Mutating a nanobody against the penicillinase repressor

A leucine on a loop of the penicillinase repressor is the landmark of this site: in the starting model, side chains from all three of the nanobody's CDR loops meet it. Nearby lie a strand surface bearing tyrosine and histidine, and a helix rich in methionine and acidic residues. All structures and binding effects here are computed rather than measured, so they may be mistaken.

Target: MVENRLTKVKNMKRLSDCELLVMKCIWDADKDLSVLEIKDALKEKYGRDYERTTICTFGTRLKEKGFVETYRKGHGFRYHPLVSKVDMRDMQMEETLEFWYDNSPVKFMEAFCSNIKMTADEIREIKNLIQKAEQ

Starting nanobody: DVQLVESGGGLVQAGGSLGLSCAASGTILSGVTMGWYRQAPGKQREMVATSTPDGKLLYADSAKGRFTISRDNAKNTVYLQMNSLKPEDTAVYYCNYKSLGRSLEVVDYWGQGTQVTVSS

A model of the two together, with the target as the first chain:
Amino acid sequence: MVENRLTKVKNMKRLSDCELLVMKCIWDADKDLSVLEIKDALKEKYGRDYERTTICTFGTRLKEKGFVETYRKGHGFRYHPLVSKVDMRDMQMEETLEFWYDNSPVKFMEAFCSNIKMTADEIREIKNLIQKAEQ
Amino acid sequence: DVQLVESGGGLVQAGGSLGLSCAASGTILSGVTMGWYRQAPGKQREMVATSTPDGKLLYADSAKGRFTISRDNAKNTVYLQMNSLKPEDTAVYYCNYKSLGRSLEVVDYWGQGTQVTVSS
Repeated sequence: MVENRLTKVKNMKRLSDCELLVMKCIWDADKDLSVLEIKDALKEKYGRDYERTTICTFGTRLKEKGFVETYRKGHGFRYHPLVSKVDMRDMQMEETLEFWYDNSPVKFMEAFCSNIKMTADEIREIKNLIQKAEQ
Repeated sequence: DVQLVESGGGLVQAGGSLGLSCAASGTILSGVTMGWYRQAPGKQREMVATSTPDGKLLYADSAKGRFTISRDNAKNTVYLQMNSLKPEDTAVYYCNYKSLGRSLEVVDYWGQGTQVTVSS
């Protein structure tokens, strides 16, 4: 009863694909970006040529969702990430493992090895990582 | 469950210094963003300083050069060292911890706050 009530009320919105790309631009930068710098990065790295007002809308949504803080510097606002790329990456991995692989690293590795080609160097590095975790 | 307990508040004269601490229990703090916010009477809560796990820091303009955020992951504790305090710094200071939920939403955890009063 209580669990069902909470589930129905607490369906939080995910980041859109566009919002995630904006965050990727922010995370990959060595500094806090302005709207124009985000616009340029989206076009250069992802081929997404959005209007400035559209980028501002994405920024506002990201701030409302708690992913960035904004502050003024010079003529416009800068965007500072409040969620790290590593945290997002790791949570998405956990979600994927739970949804598709029953929280089984073995099932994930079976699927990965069946579908992804790896170089001999990559296989060697992966074997070393597994051996290191065993120690 | 995450619990955040702030301490170190009090009354201090203008120009003085005060160190705040926030101890967390129930969760390891590595891998999360921690911050200090403050709320003066009649004003909205505002960011003072944030620290991401990957070392990105942000300070409010009013805090730059005077306040320093730091963290001790071994003690699950975050600190705010406040120097050159001004009467304008008078506020309740809140510790904040941000994590991601299952739907990749941001979940904020807040402490109960500690009062800082700066007299002239």

Numbering is sequential along each chain and follows no antibody scheme. Each mutant is made from, and compared with, the best design so far, which I call the reference.

L58H, in the nanobody's CDR2, is expected to reduce affinity sharply. Leu58 rests against the target's Glu69, Tyr71 and His80, whereas the mutant cannot be placed reliably. A polar ring may be a poor substitute for leucine against these aromatic side chains.

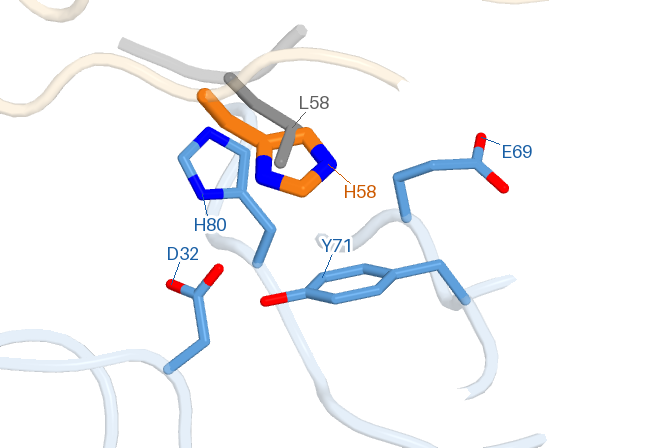
L58H near target Glu69, Tyr71 and His80, with the old side chain gray, the new one orange and target residues blue. These views use one predicted model apiece and draw its polar contacts as dashes; a bond that most other predictions lack is treated as absent in the text.

L58E is computed to be strongly unfavorable, and no dependable binding geometry emerges. Plausibly, glutamate gives up leucine's hydrophobic packing while bringing a negative charge close to the target's Glu69.

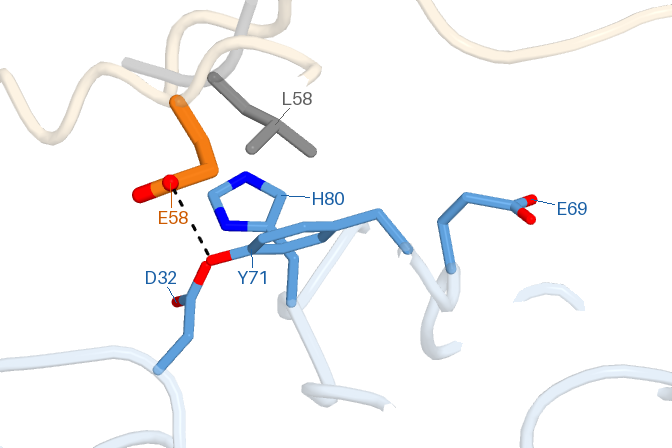
L58E beside target Asp32, Glu69, Tyr71 and His80.

For L100G, in CDR3, the predicted effect is about neutral. Leu100 lies against the target's Phe67, Val83, Asp87, Met88 and Met91, a patch that glycine hardly reaches. The nanobody's Leu104 also loses target Met91, but its Arg102 now meets target Glu95 and its Ser103 hydrogen-bonds to that glutamate, which may compensate. Leucine stays.

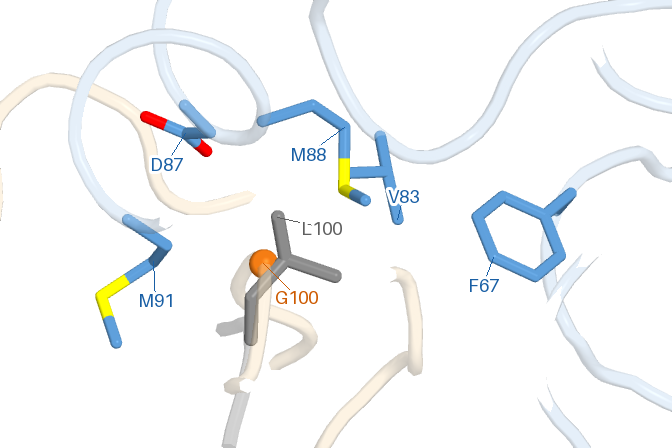
L100G with target Phe67, Val83, Asp87, Met88 and Met91.

T33I, in CDR1, is predicted to destabilize the complex severely. Thr33 both touches the landmark, target Leu82, and hydrogen-bonds to its backbone. Isoleucine keeps the branched shape but lacks the hydroxyl, which may be why the mutant finds no convincing docked position.

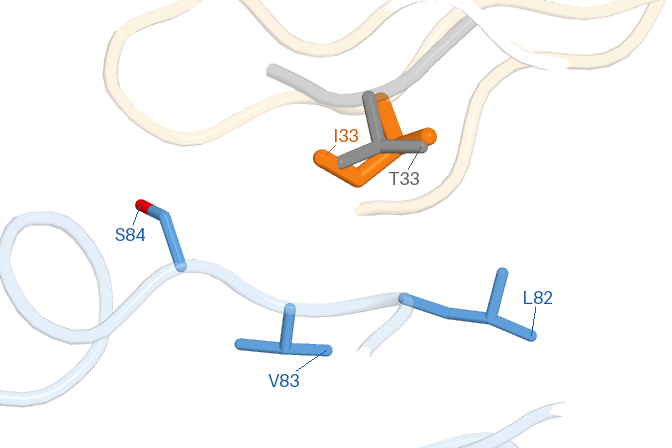
T33I next to target Leu82, Val83 and Ser84.

G31N, also in CDR1, is expected to leave affinity about unchanged and is not kept. Glycine only grazes the target's Asp87, and asparagine merely brushes Ser84 and Asp87, so its amide gains no real partner.

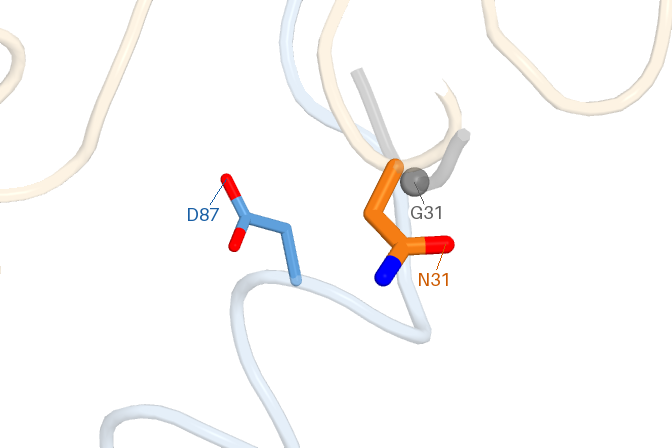
G31N near target Asp87.

L58T is far inferior by the score, and its placement on the target is uncertain. Threonine is shorter and more polar than leucine, so it probably cannot cover the target's Glu69, Tyr71 and His80 in the same way.

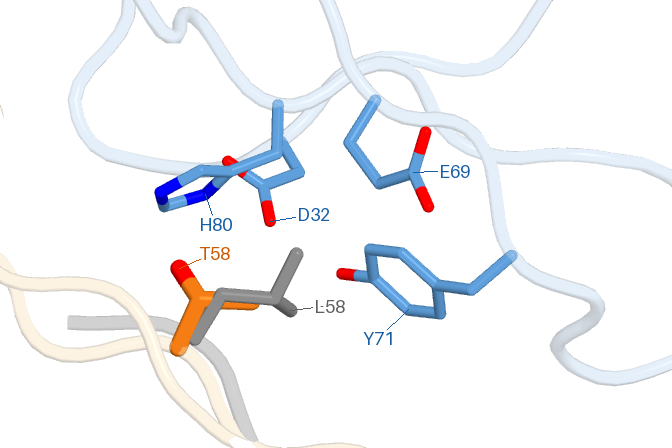
L58T facing target Glu69, Tyr71 and His80.

P53V, in CDR2, is expected to enhance affinity and becomes the reference. Proline scarcely reaches the target's Ser84 and Asp87, while valine settles against Leu82, Val83 and Ser84. The neighboring nanobody residues Thr52 and Asp54 gain hydrogen bonds to target His80, although Thr50, Leu58 and Leu100 lose their respective contacts with target Leu82, His80 and Met91. Removing the proline ring may let the loop sit more snugly, with valine supplying nonpolar surface.

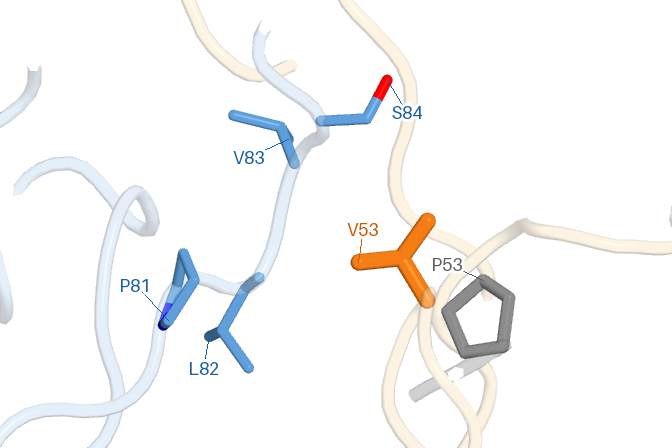
P53V alongside target Pro81, Leu82, Val83 and Ser84.

With T33M, made on the Val53 background, the predicted effect is strongly negative. There is no trustworthy model of the complex, but methionine's long side chain has no hydroxyl to reproduce threonine's bond to the target's Leu82 backbone.

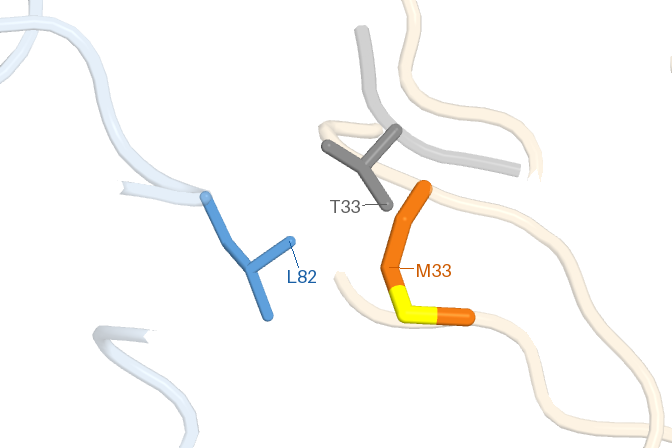
T33M beside target Leu82.

T33R is computed to be highly unfavorable, also without a reliable binding mode. Arginine can donate hydrogen bonds, but its donors likely sit too far out to replace threonine's short link to target Leu82.

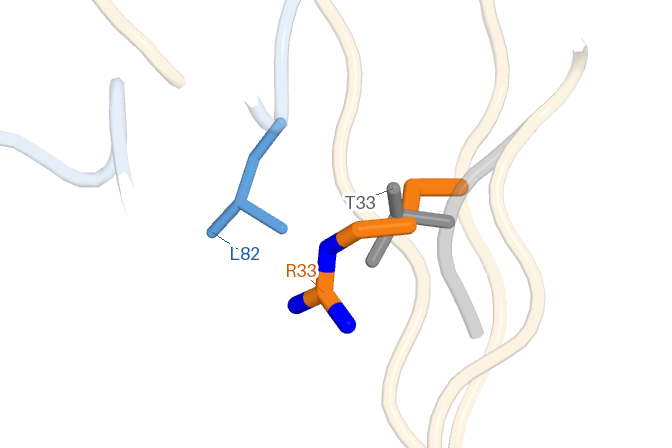
T33R beside target Leu82.

R102M, in CDR3, is roughly level with the reference by the score, so arginine remains. In this reference Arg102 only skims the target's Met91 and Glu95, and methionine is similarly loose near Met91, Glu95 and Glu98. The positive charge seems to contribute little in this setting.

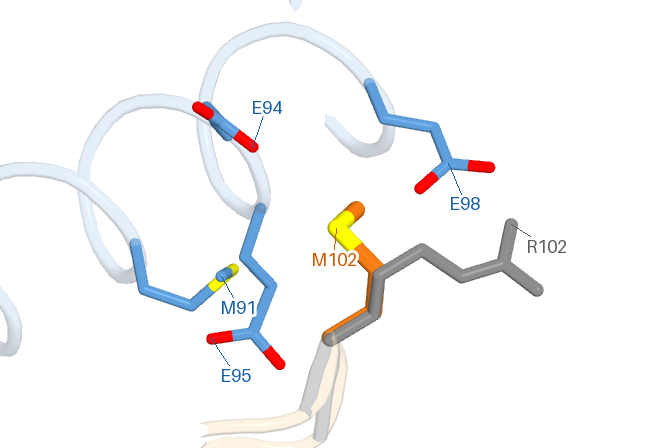
R102M near target Met91, Glu94, Glu95 and Glu98.

T33I, now tried with Val53 present, is again expected to reduce affinity greatly. The mutant cannot be docked with confidence, suggesting that valine's added packing on target Leu82 does not make up for losing threonine's hydrogen bond.

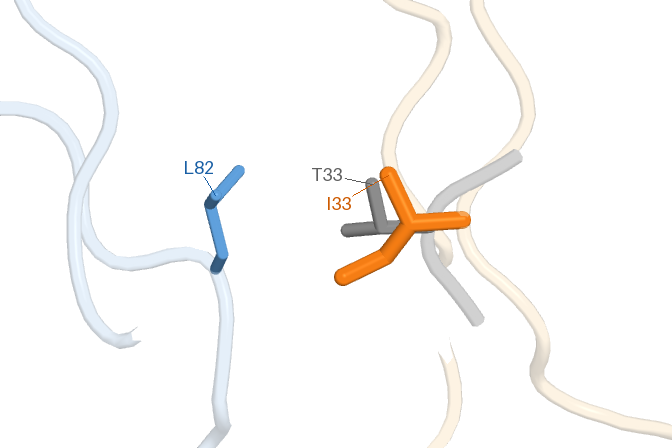
T33I with target Leu82.

L58M is predicted to destabilize the complex substantially. Methionine retains leucine's contacts with target Glu69 and Tyr71 and adds His80, while the nanobody's Val53 comes away from target Leu82. The contacts hardly explain so large an effect, though a differently shaped side chain may disturb how CDR2 sits.

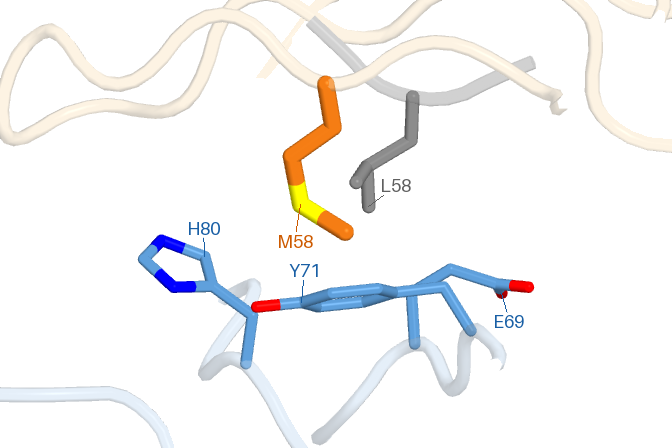
L58M against target Glu69, Tyr71 and His80.

T33P comes out far inferior by the score. Proline still touches target Leu82 but makes no hydrogen bond, and the nanobody's Val53 loses both Leu82 and Val83. Gains elsewhere, including a salt bridge from nanobody Arg102 to target Glu94, do not offset this. Packing alone appears insufficient at position 33.

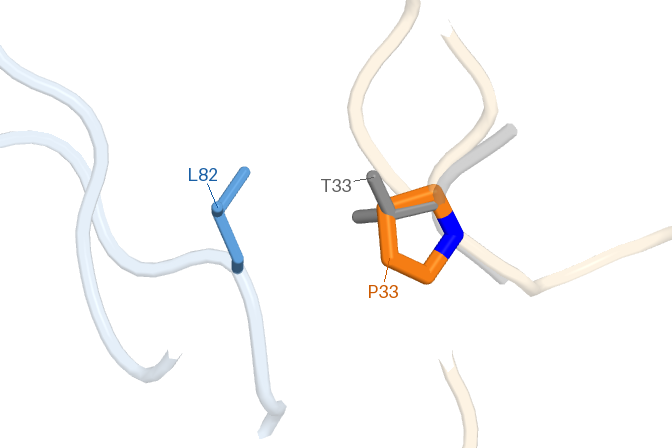
T33P next to target Leu82.

D108S, in CDR3, is computed to be favorable and joins Val53 in the reference. Asp108 makes a backbone-to-backbone hydrogen bond with Val9 in the target's N-terminal strand; serine pairs with Lys10 instead and also contacts Met12. Elsewhere, nanobody Leu4 gains a backbone hydrogen bond to target Thr7, Asp61 a salt bridge to target Arg72, and Lys98 a contact with target Gly66, while Val107 leaves target Lys8. Aspartate is generally a poor strand former, so serine may allow better pairing between the chains.

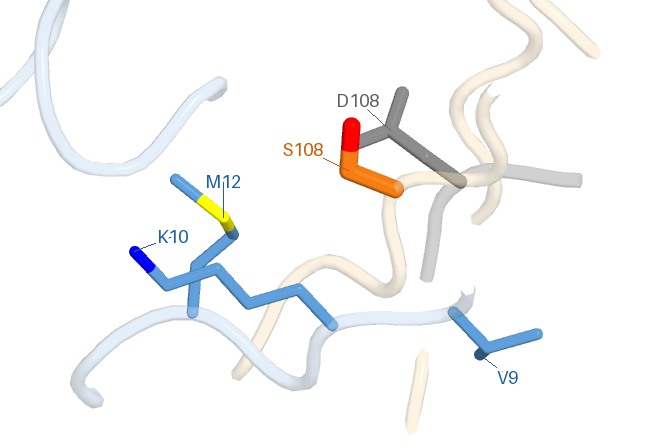
D108S along target Val9, Lys10 and Met12.

For L58F, the predicted effect is large and negative. Phenylalanine keeps target Glu69 and Tyr71 and reaches His80, but the Asp61 salt bridge to target Arg72 disappears, as do the contacts of nanobody Met47 with target Glu69 and nanobody Lys98 with target Gly66. The bulky ring may nudge the surrounding surfaces apart.

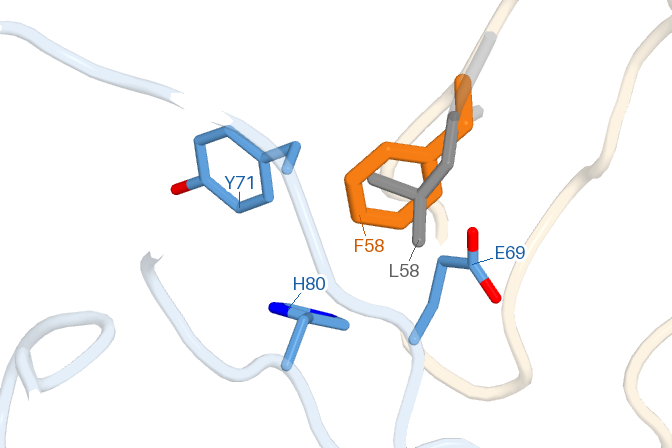
L58F facing target Glu69, Tyr71 and His80.

S108F is computed to be essentially neutral, and serine is retained. Phenylalanine preserves the backbone bond to target Lys10 and the contact with Met12, and extends to Lys65 and Gly66. Meanwhile, nanobody Thr52 gains target Leu82 and Val106 loses target Met12. That such different side chains fare alike suggests the shared backbone pairing matters more than size.

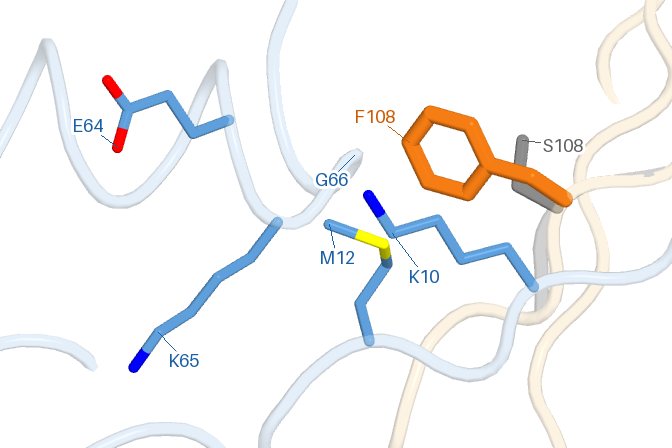
S108F among target Lys10, Met12, Lys65 and Gly66.

L100S is expected to make little difference to affinity and is not carried forward. Serine holds on to the target's Asp87 and Met88 but gives up Val83 and Met91. Nanobody Val106 picks up Val83 and Leu104 reaches target Leu20, so CDR3 again seems able to adjust around a smaller residue.

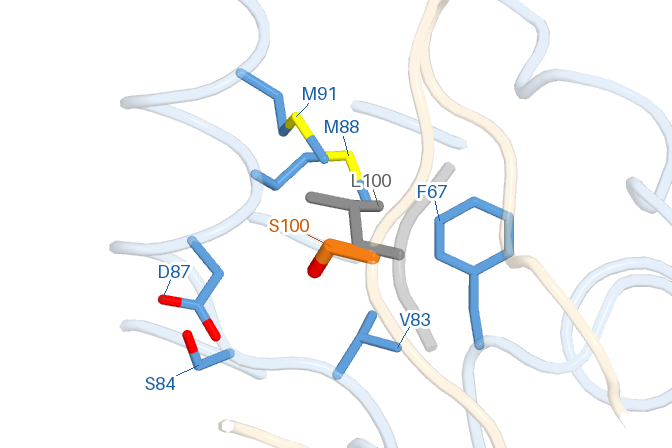
L100S with target Val83, Asp87, Met88 and Met91.

E105R, in CDR3, is predicted to stabilize the complex and becomes the reference. Glu105 lies against the target's Arg14; arginine keeps that contact and adds a hydrogen bond to the backbone of target Met12. Charge alone would argue for glutamate, but it forms no salt bridge in the model. The likely benefit is arginine's ability to donate to a backbone carbonyl.

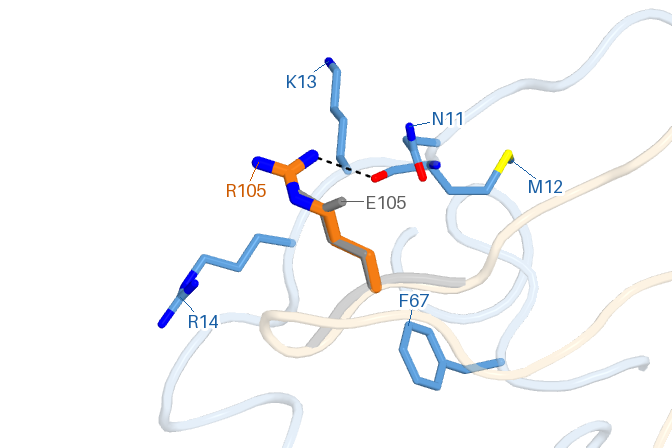
E105R near target Met12, Lys13 and Arg14.

The best design overall carries P53V, D108S and E105R. It is far superior to the start by the score, and its interface is predicted with confidence.

Final nanobody: DVQLVESGGGLVQAGGSLGLSCAASGTILSGVTMGWYRQAPGKQREMVATSTVDGKLLYADSAKGRFTISRDNAKNTVYLQMNSLKPEDTAVYYCNYKSLGRSLRVVSYWGQGTQVTVSS

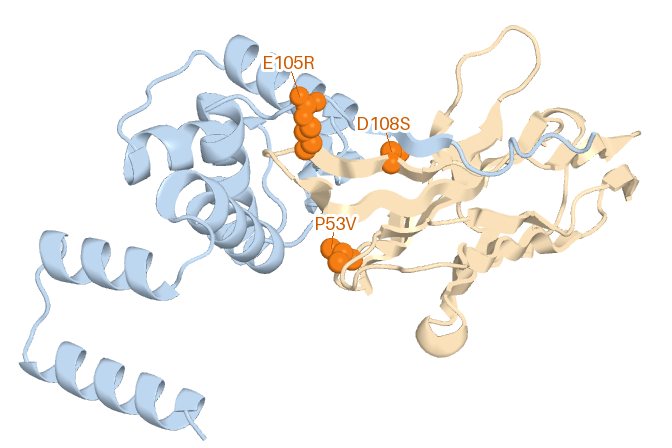
The final complex, with the target pale blue, the nanobody pale orange and the side chains changed by P53V, D108S and E105R as orange spheres.

For this target, the predictions favor a precise fit around its Leu82 loop and the adjacent strands. On the nanobody, that means a small hydroxyl-bearing threonine at 33 to bond to the Leu82 backbone, a compact hydrophobic valine at 53, and leucine at 58 against target Glu69 and Tyr71. Avoid replacing Thr33 or Leu58: every substitution tried, even a conservative one, is predicted to be very costly.

In CDR3, the predictions favor hydrogen bonds to the target's N-terminal backbone, with serine or phenylalanine rather than aspartate at 108 and a long donor such as arginine at 105. Positions 31, 100 and 102, near the target's helix, tolerate the changes tried but show no computed gain from them.